Engineer: The target is a possible ThiS protein from Actinomycetota. The site mixes acidic side chains, greasy ones and backbone groups along its strands, so a nanobody must cover nonpolar surface without stranding polar atoms. Positions are numbered sequentially along each chain.

Target: MIVVVNEQQVEVDEQTTIAALLDSLGFGDRGIAVALNFSVLPRSDWATKICELRKPVRLEVVTAVQGG

Starting nanobody: EVQLLESGGGLVQPGGSLRLSCAASGRTDSIGGMGWFRQAPGKGREFVATINWARGSAYYGDSVKGRFTISRDNSKNTAYLQMNSLRAEDTAVYYCAARSIRPGGGLTLDLSIYWGQGTQVTVSS

Modelled complex:
């Protein structure tokens, strides 16, 4: 299936979790935050499978602000 | 930016094996992952495999699971695709791809993809 990540179309196995998708695209697991369809997606929800999401699936990955 | 140099294609019989290589140069510090797509005549590009550069975790398209293995050597900035048990359906031009992740302004991240020139793999008797 096709999802959008940071304005890029990506074909994914629909059994893939959000966490696995991000890893497959080269993102690290720290220092980032994720929005799903413009709503913040807490890290506890990253185990959600892509097939469980309402289509269309649009993810935005951004740098997380953190204290030094 | 990122330049990709591909090698390893060719003609092989069904059941045979080939190993593709893809060496990255240029701004390789921005590479988050590398992989392959393929395109058979008259078809769109199909995802084959990708590997997370830092973590080494690998992901495969359904049509190649169990037959193809992707690996990388970070010291050489090179990814490898071992293709075993090849079938006529694997005939395609194989394109190496590198995913680059860079700051886009503010907190945004720009995700870019760079492509190699492609290498022909032909599986025929």
């Amino acid at each position: 299936m096709i999802v959008v990540v940071n304005e890029q179309q990506v074909e994914v196995d629909e059994q893939t979790t959000i966490a696995a998708l991000l890893d497959s695209l080269g993102f690290g697991d720290r220092g980032i935050a994720v929005a799903l369809n413009f709503s913040v997606l807490p890290r506890s929800d990253w185990a959600t499978k892509i097939c469980e999401l309402r289509k269309p699936v649009r993810l935005e990955v951004v740098t997380a602000v953190q204290g030094g | 930016e990122v330049q990709l140099l591909e090698s390893g294609g060719g003609l092989v019989q069904p059941g045979g094996s080939l190993r593709l290589s893809c060496a990255a140069s240029g701004r390789t510090d921005s590479i988050g992952g590398m992989g392959w797509f393929r395109q058979a005549p008259g078809k769109g590009r199909e995802f084959v495999a990708t590997i997370n550069w830092a973590r080494g975790s690998a992901y495969y398209g359904d049509s190649v699971k169990g037959r193809f293995t992707i690996s990388r050597d970070n010291s050489k900035n090179t990814a490898y695709l071992q293709m075993n048990s090849l079938r006529a359906e694997d005939t395609a031009v194989y394109y190496c791809a590198a995913r680059s992740i860079r700051p886009g302004g503010g907190l945004t991240l720009d995700l870019s993809i760079y492509w190699g020139q492609g290498t022909q793999v032909t599986v025929s008797s």

Analyst: All structures and binding outcomes here are computed, not measured. Each step is compared with the reference, the best design so far.

Engineer: What about serine in place of Thr50 and glutamate in place of Arg55, both in CDR2?

Analyst: Predicted affinity decreases sharply, and no reliable pose emerges. Thr50 rests against target Ser24, and Arg55 forms salt bridges with target Asp23 and Asp29. Glutamate would plausibly repel those acids, though neither mutation is tested alone.

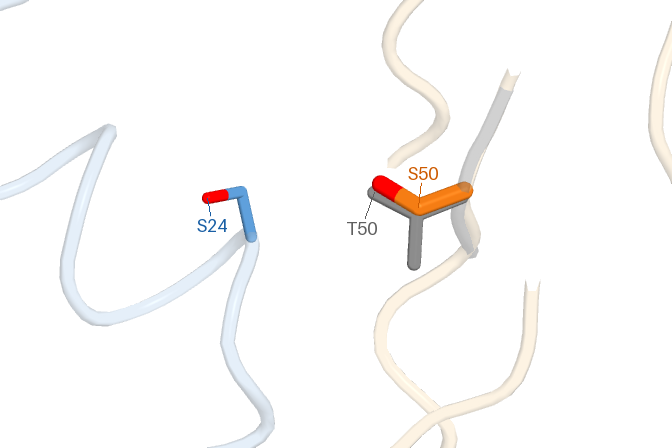
Serine in place of Thr50, overlaid on the reference pose near target Ser24, with the old side chain gray, the new orange and the target blue. Dashes in these pictures mark polar contacts in a single prediction; the description keeps to bonds found in a majority of the models.

Engineer: In CDR1, serine in place of Gly32 and alanine in place of Gly33?

Analyst: The modelled interface improves. Both glycines only graze target Gly26. Ser32 now sits against it and hydrogen-bonds to the target's Leu25 backbone, while Ala33 brushes Ser24 through Gly26. Small side chains seem to fill spare room, and the pair enters the reference.

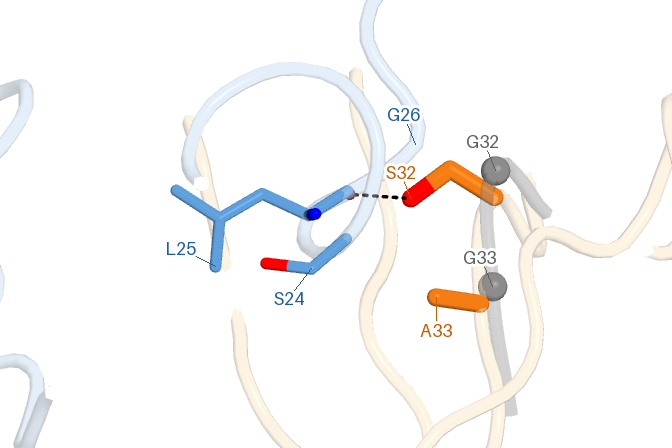
Serine in place of Gly32 and alanine in place of Gly33, with target Ser24, Leu25 and Gly26.

Engineer: In CDR3, valine in place of Leu107 and glutamate in place of Leu111?

Analyst: The calculation strongly disfavors them. Val107 keeps its backbone bonds to target Thr63, but its packing shifts from Thr63 and Val65 to Val62. Glu111 trades a backbone bond to target Gln8 for a bond to Asn6, and puts charge against nonpolar Phe27, which may be costly. Binder Ser32 and Leu109 also lose hydrogen bonds, although Arg99 gains some.

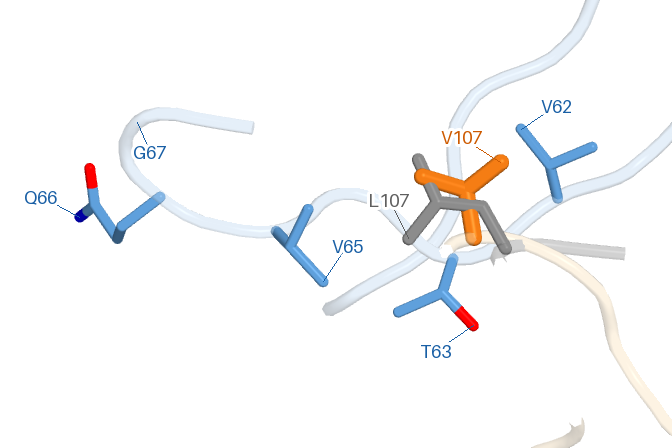
Valine in place of Leu107, with target Val62, Thr63 and Val65.

Engineer: Histidine in place of Asn52 in CDR2, with leucine in place of Pro103 in CDR3?

Analyst: By the model, this is far less likely to bind, and its pose is uncertain. Asn52 hydrogen-bonds to the side chain and backbone of target Asp23, which a ring may not manage. Pro103 has no steady contact but could shape its loop.

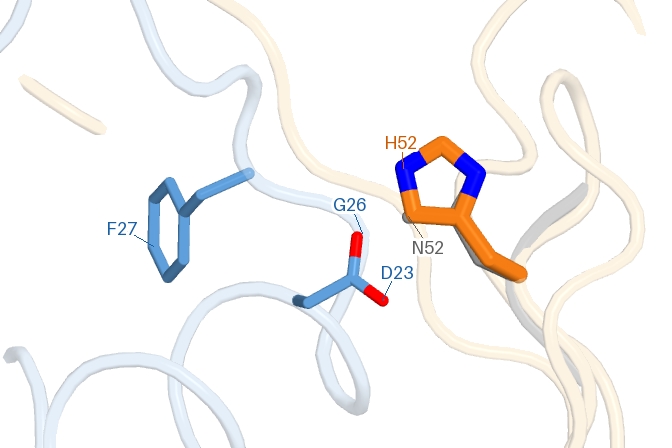
Histidine in place of Asn52, overlaid on the reference pose near target Asp23, Gly26 and Phe27.

Engineer: Isoleucine in place of Tyr59, in CDR2?

Analyst: That is predicted to destabilize the complex greatly. Tyrosine lies across target Ala20, Asp23 and Ser24 and hydrogen-bonds to Asp23. Isoleucine still meets Ala20 and Ser24 but loses Asp23, suggesting that the polar bond matters.

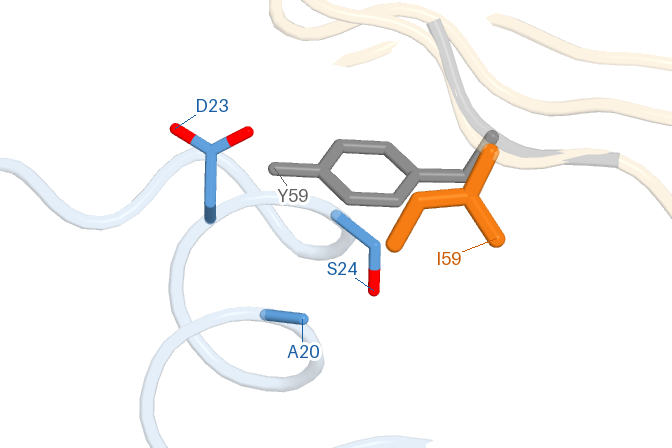
Isoleucine in place of Tyr59, with target Ala20, Asp23 and Ser24.

Engineer: Arginine in place of Ser57 in CDR2, and phenylalanine in place of Ile101 in CDR3?

Analyst: The modelled interface deteriorates badly. Ser57 hydrogen-bonds to target Asp23, which arginine hardly reaches here. Ile101 covers target Gly26 and Phe27, whereas phenylalanine keeps only Phe27. Either loss could contribute.

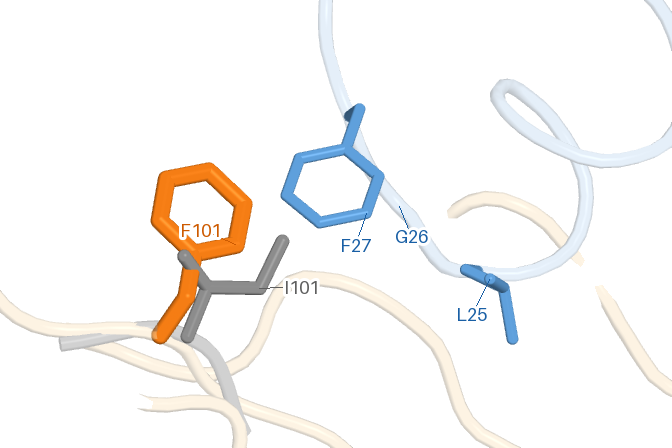
Phenylalanine in place of Ile101, with target Leu25, Gly26 and Phe27.

Engineer: Lysine in place of Arg55?

Analyst: Predicted affinity is about the same, so the reference stays. Lysine preserves the salt bridges to target Asp23 and Asp29, so positive charge seems to count for more than the group carrying it.

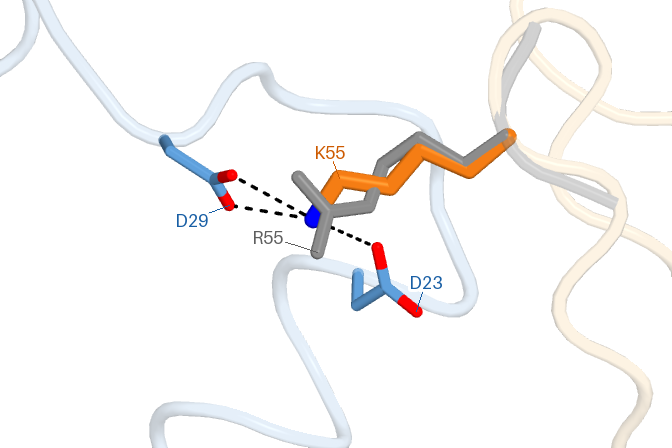
Lysine in place of Arg55, with target Asp23 and Asp29.

Engineer: Glutamate in place of Ala33, with isoleucine in place of Leu111?

Analyst: These are heavily disfavored by the calculation, which settles on no pose. Glutamate may be too large and charged for the space beside target Leu25, and isoleucine may disturb the backbone bond to target Gln8. Their effects cannot be separated here.

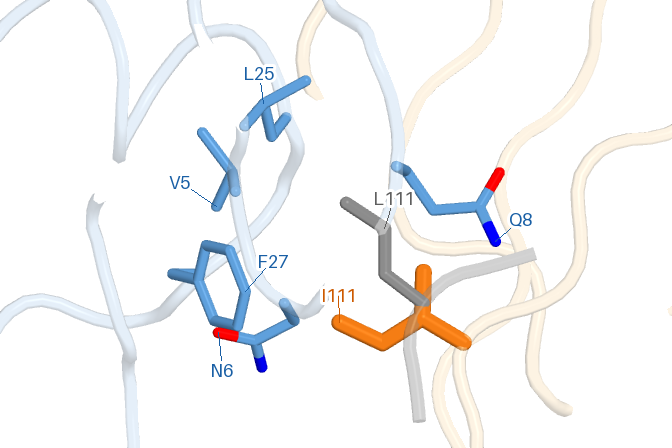
Isoleucine in place of Leu111, overlaid on the reference pose near target Val5, Gln8 and Phe27.

Engineer: Arginine in place of Ser57, by itself?

Analyst: The modelled interface is essentially unchanged, and the reference keeps serine. A salt bridge to target Asp23 replaces the hydrogen bond, apparently an even trade. That points to Phe101 as the likelier problem in the earlier pair.

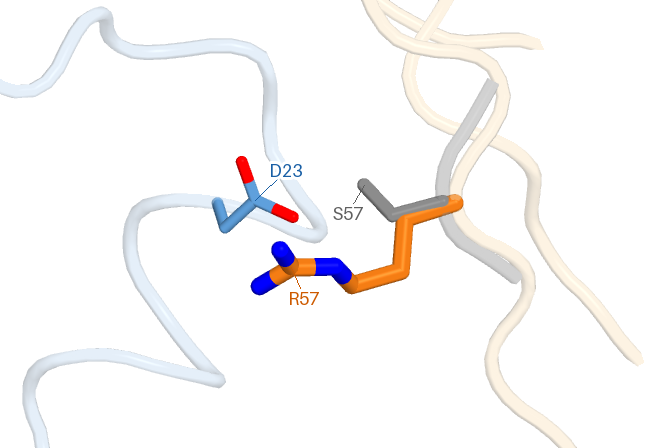
Arginine in place of Ser57, with target Asp23.

Engineer: Histidine in place of Thr50 and glutamine in place of Leu111?

Analyst: Binding becomes much less likely by the model, with no dependable pose. Histidine could crowd target Ser24, and glutamine makes the side chain against target Gln8 polar, but both explanations are inferences.

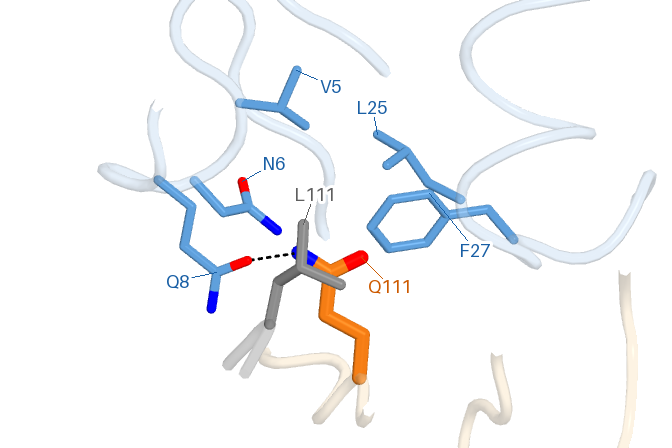
Glutamine in place of Leu111, with target Val5, Gln8 and Phe27.

Engineer: Tyrosine in place of Arg99, in CDR3?

Analyst: It is predicted to stabilize the complex and joins the reference. Both residues lean on target Leu25, but an uncharged ring probably suits that greasy neighbor better. Binder Thr50 leaves target Ser24, while framework Phe37 and Phe47 gain contact with target Glu11 and Asp13 respectively, and CDR3 Ile113 reaches target Gln8.

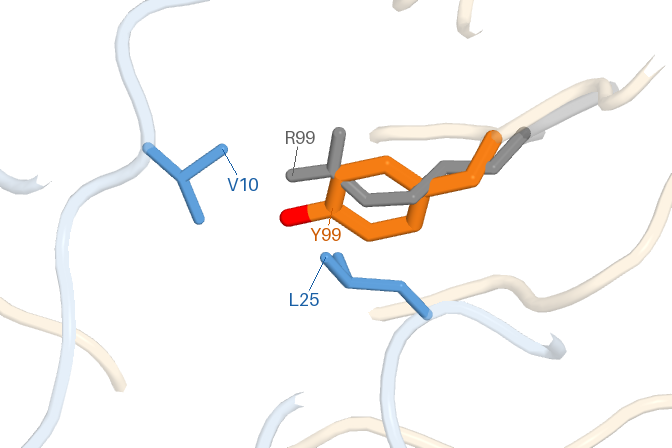
Tyrosine in place of Arg99, with target Val10 and Leu25.

Engineer: Asparagine in place of Ile101 and serine in place of Leu109, both in CDR3?

Analyst: Predicted affinity decreases steeply. Asn101 gains a bond to the target's Gly26 backbone and still touches Phe27. Ser109 keeps its backbone bond to target Asn6 but gives up leucine's cover of Phe27, Val61 and Val62, and binder Leu107 loosens too. The new bond seems poor compensation for lost nonpolar contact.

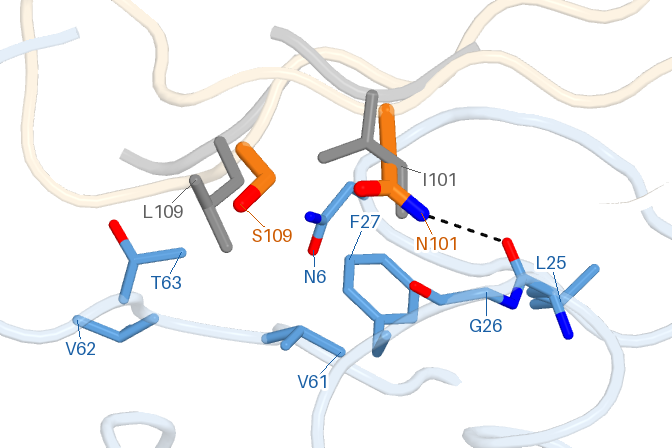
Serine in place of Leu109 and asparagine in place of Ile101, with target Gly26, Phe27, Val61 and Val62.

Engineer: Isoleucine in place of Leu111, by itself?

Analyst: Even alone, it is predicted to destabilize the complex severely. Isoleucine adds target Asn6 and Phe27 to leucine's contacts with Val5 and Gln8, yet loses the backbone bond to Gln8. Binder Leu107 also loses a bond to target Thr63. Branching next to the backbone may shift the loop, so touching more need not mean fitting better.

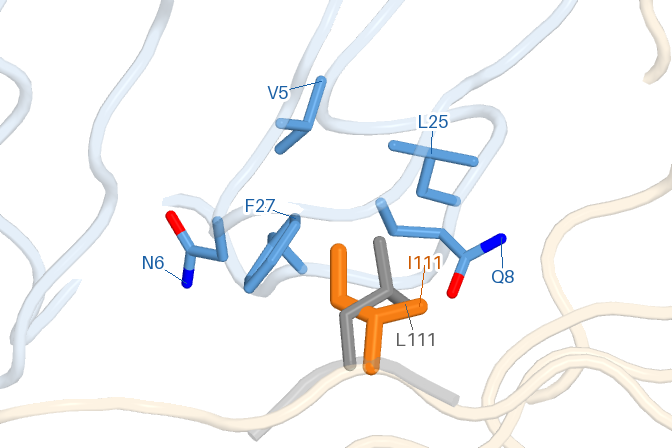
Isoleucine in place of Leu111, with target Val5, Asn6, Gln8 and Phe27.

Engineer: Phenylalanine in place of Ser32 and serine in place of Tyr59?

Analyst: The calculation disfavors this by a wide margin and cannot place the binder reliably. Phenylalanine lacks a hydroxyl for the target's Leu25 backbone and may not fit there, while serine may be too short to reach target Asp23.

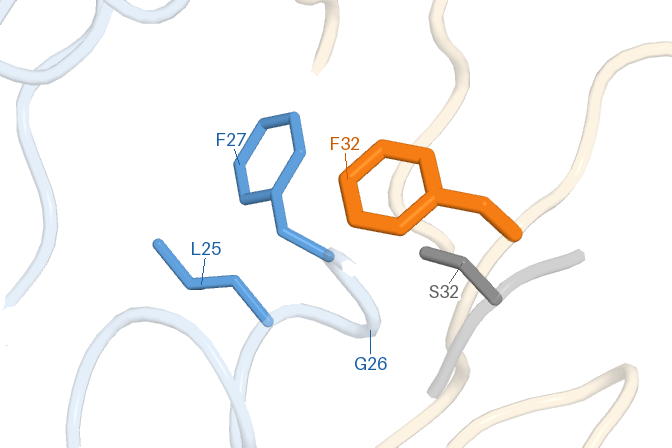
Phenylalanine in place of Ser32, with target Leu25, Gly26 and Phe27.

Engineer: Arginine in place of Ser57, with phenylalanine in place of Tyr99?

Analyst: Predicted affinity increases, and both mutations enter the reference. Phe99 stays against target Leu25, Arg57 only skims target Asp23, and binder Phe47 gains target Val12. Dropping a hydroxyl beside leucine may help, especially as Arg57 was neutral earlier, but Phe99 is not tested alone.

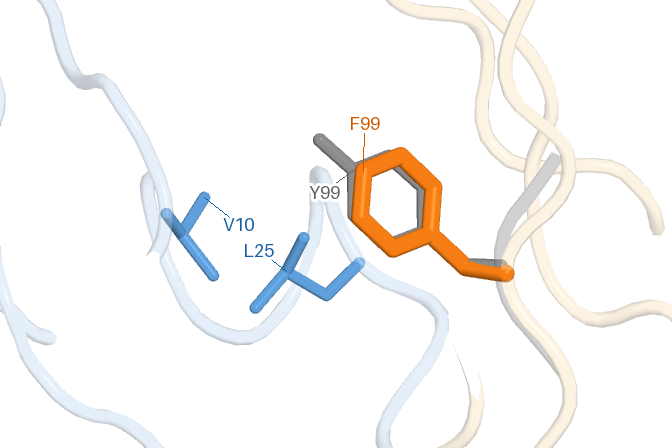
Phenylalanine in place of Tyr99, with target Val10 and Leu25.

Engineer: Tyrosine in place of Phe99 and proline in place of Leu109?

Analyst: The modelled interface deteriorates markedly. Tyr99 still meets target Leu25. Pro109 keeps target Asn6 and Phe27 but exchanges Val61 and Val62 for Thr63. Binder Arg55 and Thr108 gain contacts, while framework Phe47 and Asp62 lose theirs along target Glu11 to Asp13. Since tyrosine served well before, the short, rigid proline is the likelier cause.

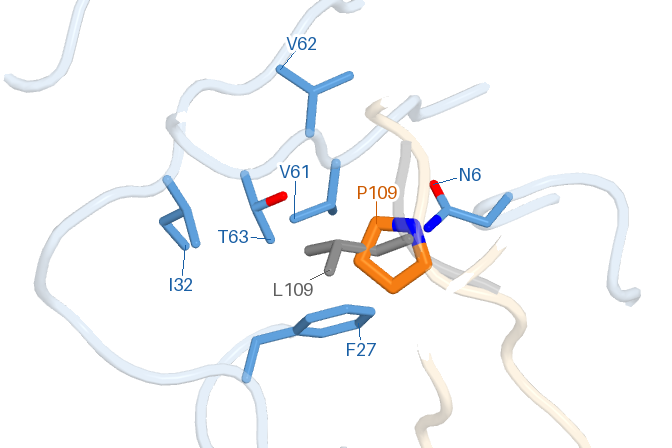
Proline in place of Leu109, with target Phe27, Val61, Val62 and Thr63.

Engineer: Asparagine in place of Tyr59 and serine in place of Leu107?

Analyst: By the model, binding is about as likely as before, and the reference stands. Asn59 loses target Ala20 but, unlike isoleucine, keeps the bond to Asp23. Ser107 loses its packing against target Thr63 and Val65 while retaining the backbone bonds to Thr63. Those bonds may be what matters most, though binder Thr50 and Arg55 also gain polar contacts that could compensate.

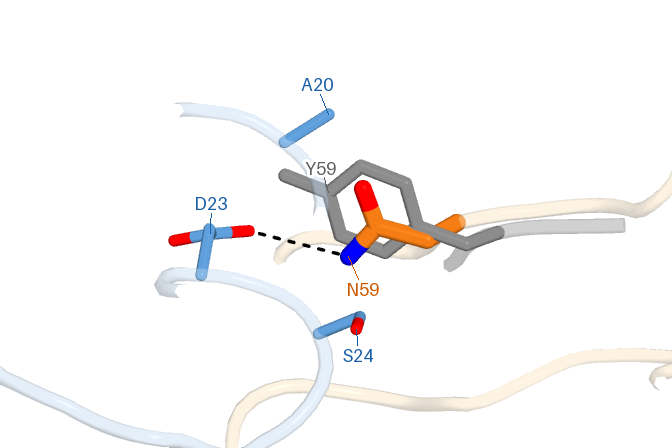
Asparagine in place of Tyr59, with target Ala20, Asp23 and Ser24.

Engineer: Which design is best overall?

Analyst: The one carrying Ser32, Ala33, Arg57 and Phe99. Its modelled interface is confident, and its predicted affinity is far above that of the starting design.

Final nanobody: EVQLLESGGGLVQPGGSLRLSCAASGRTDSISAMGWFRQAPGKGREFVATINWARGRAYYGDSVKGRFTISRDNSKNTAYLQMNSLRAEDTAVYYCAAFSIRPGGGLTLDLSIYWGQGTQVTVSS

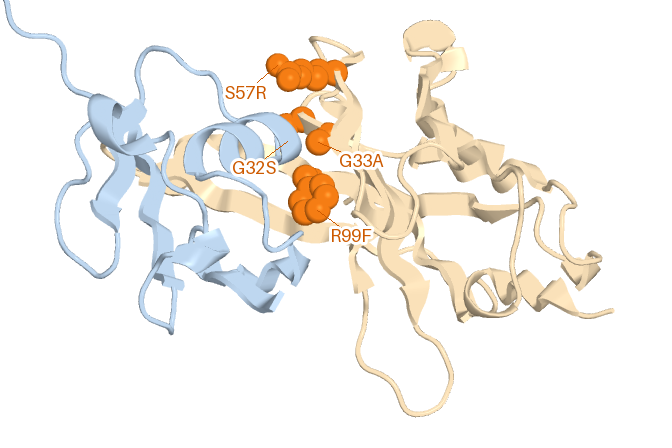
The final complex, with the target pale blue, the binder pale orange and side chains that differ from the start as orange spheres.

Engineer: What does this target want from a binder?

Analyst: Around target Asp23, the predictions favor hydrogen-bonding side chains at binder positions 52 and 59 and a positive charge at 55, while 57 accepts serine or arginine. Beside target Leu25 and Gly26, they favor small residues at 32 and 33 and an aromatic ring at 99. Over target Phe27 and its neighboring strands, they favor Ile101, Leu109 and Leu111, with the backbone at 107, 109 and 111 bonded to target Thr63, Asn6 and Gln8.

The clearest mutations to avoid are isoleucine at 59 or 111, each strongly disfavored alone. With less certainty, because the mutations came in pairs, the predictions also argue against an acid at 55, bulk at 32, 33, 50 or 52, phenylalanine at 101, serine or proline at 109, and polar side chains at 111.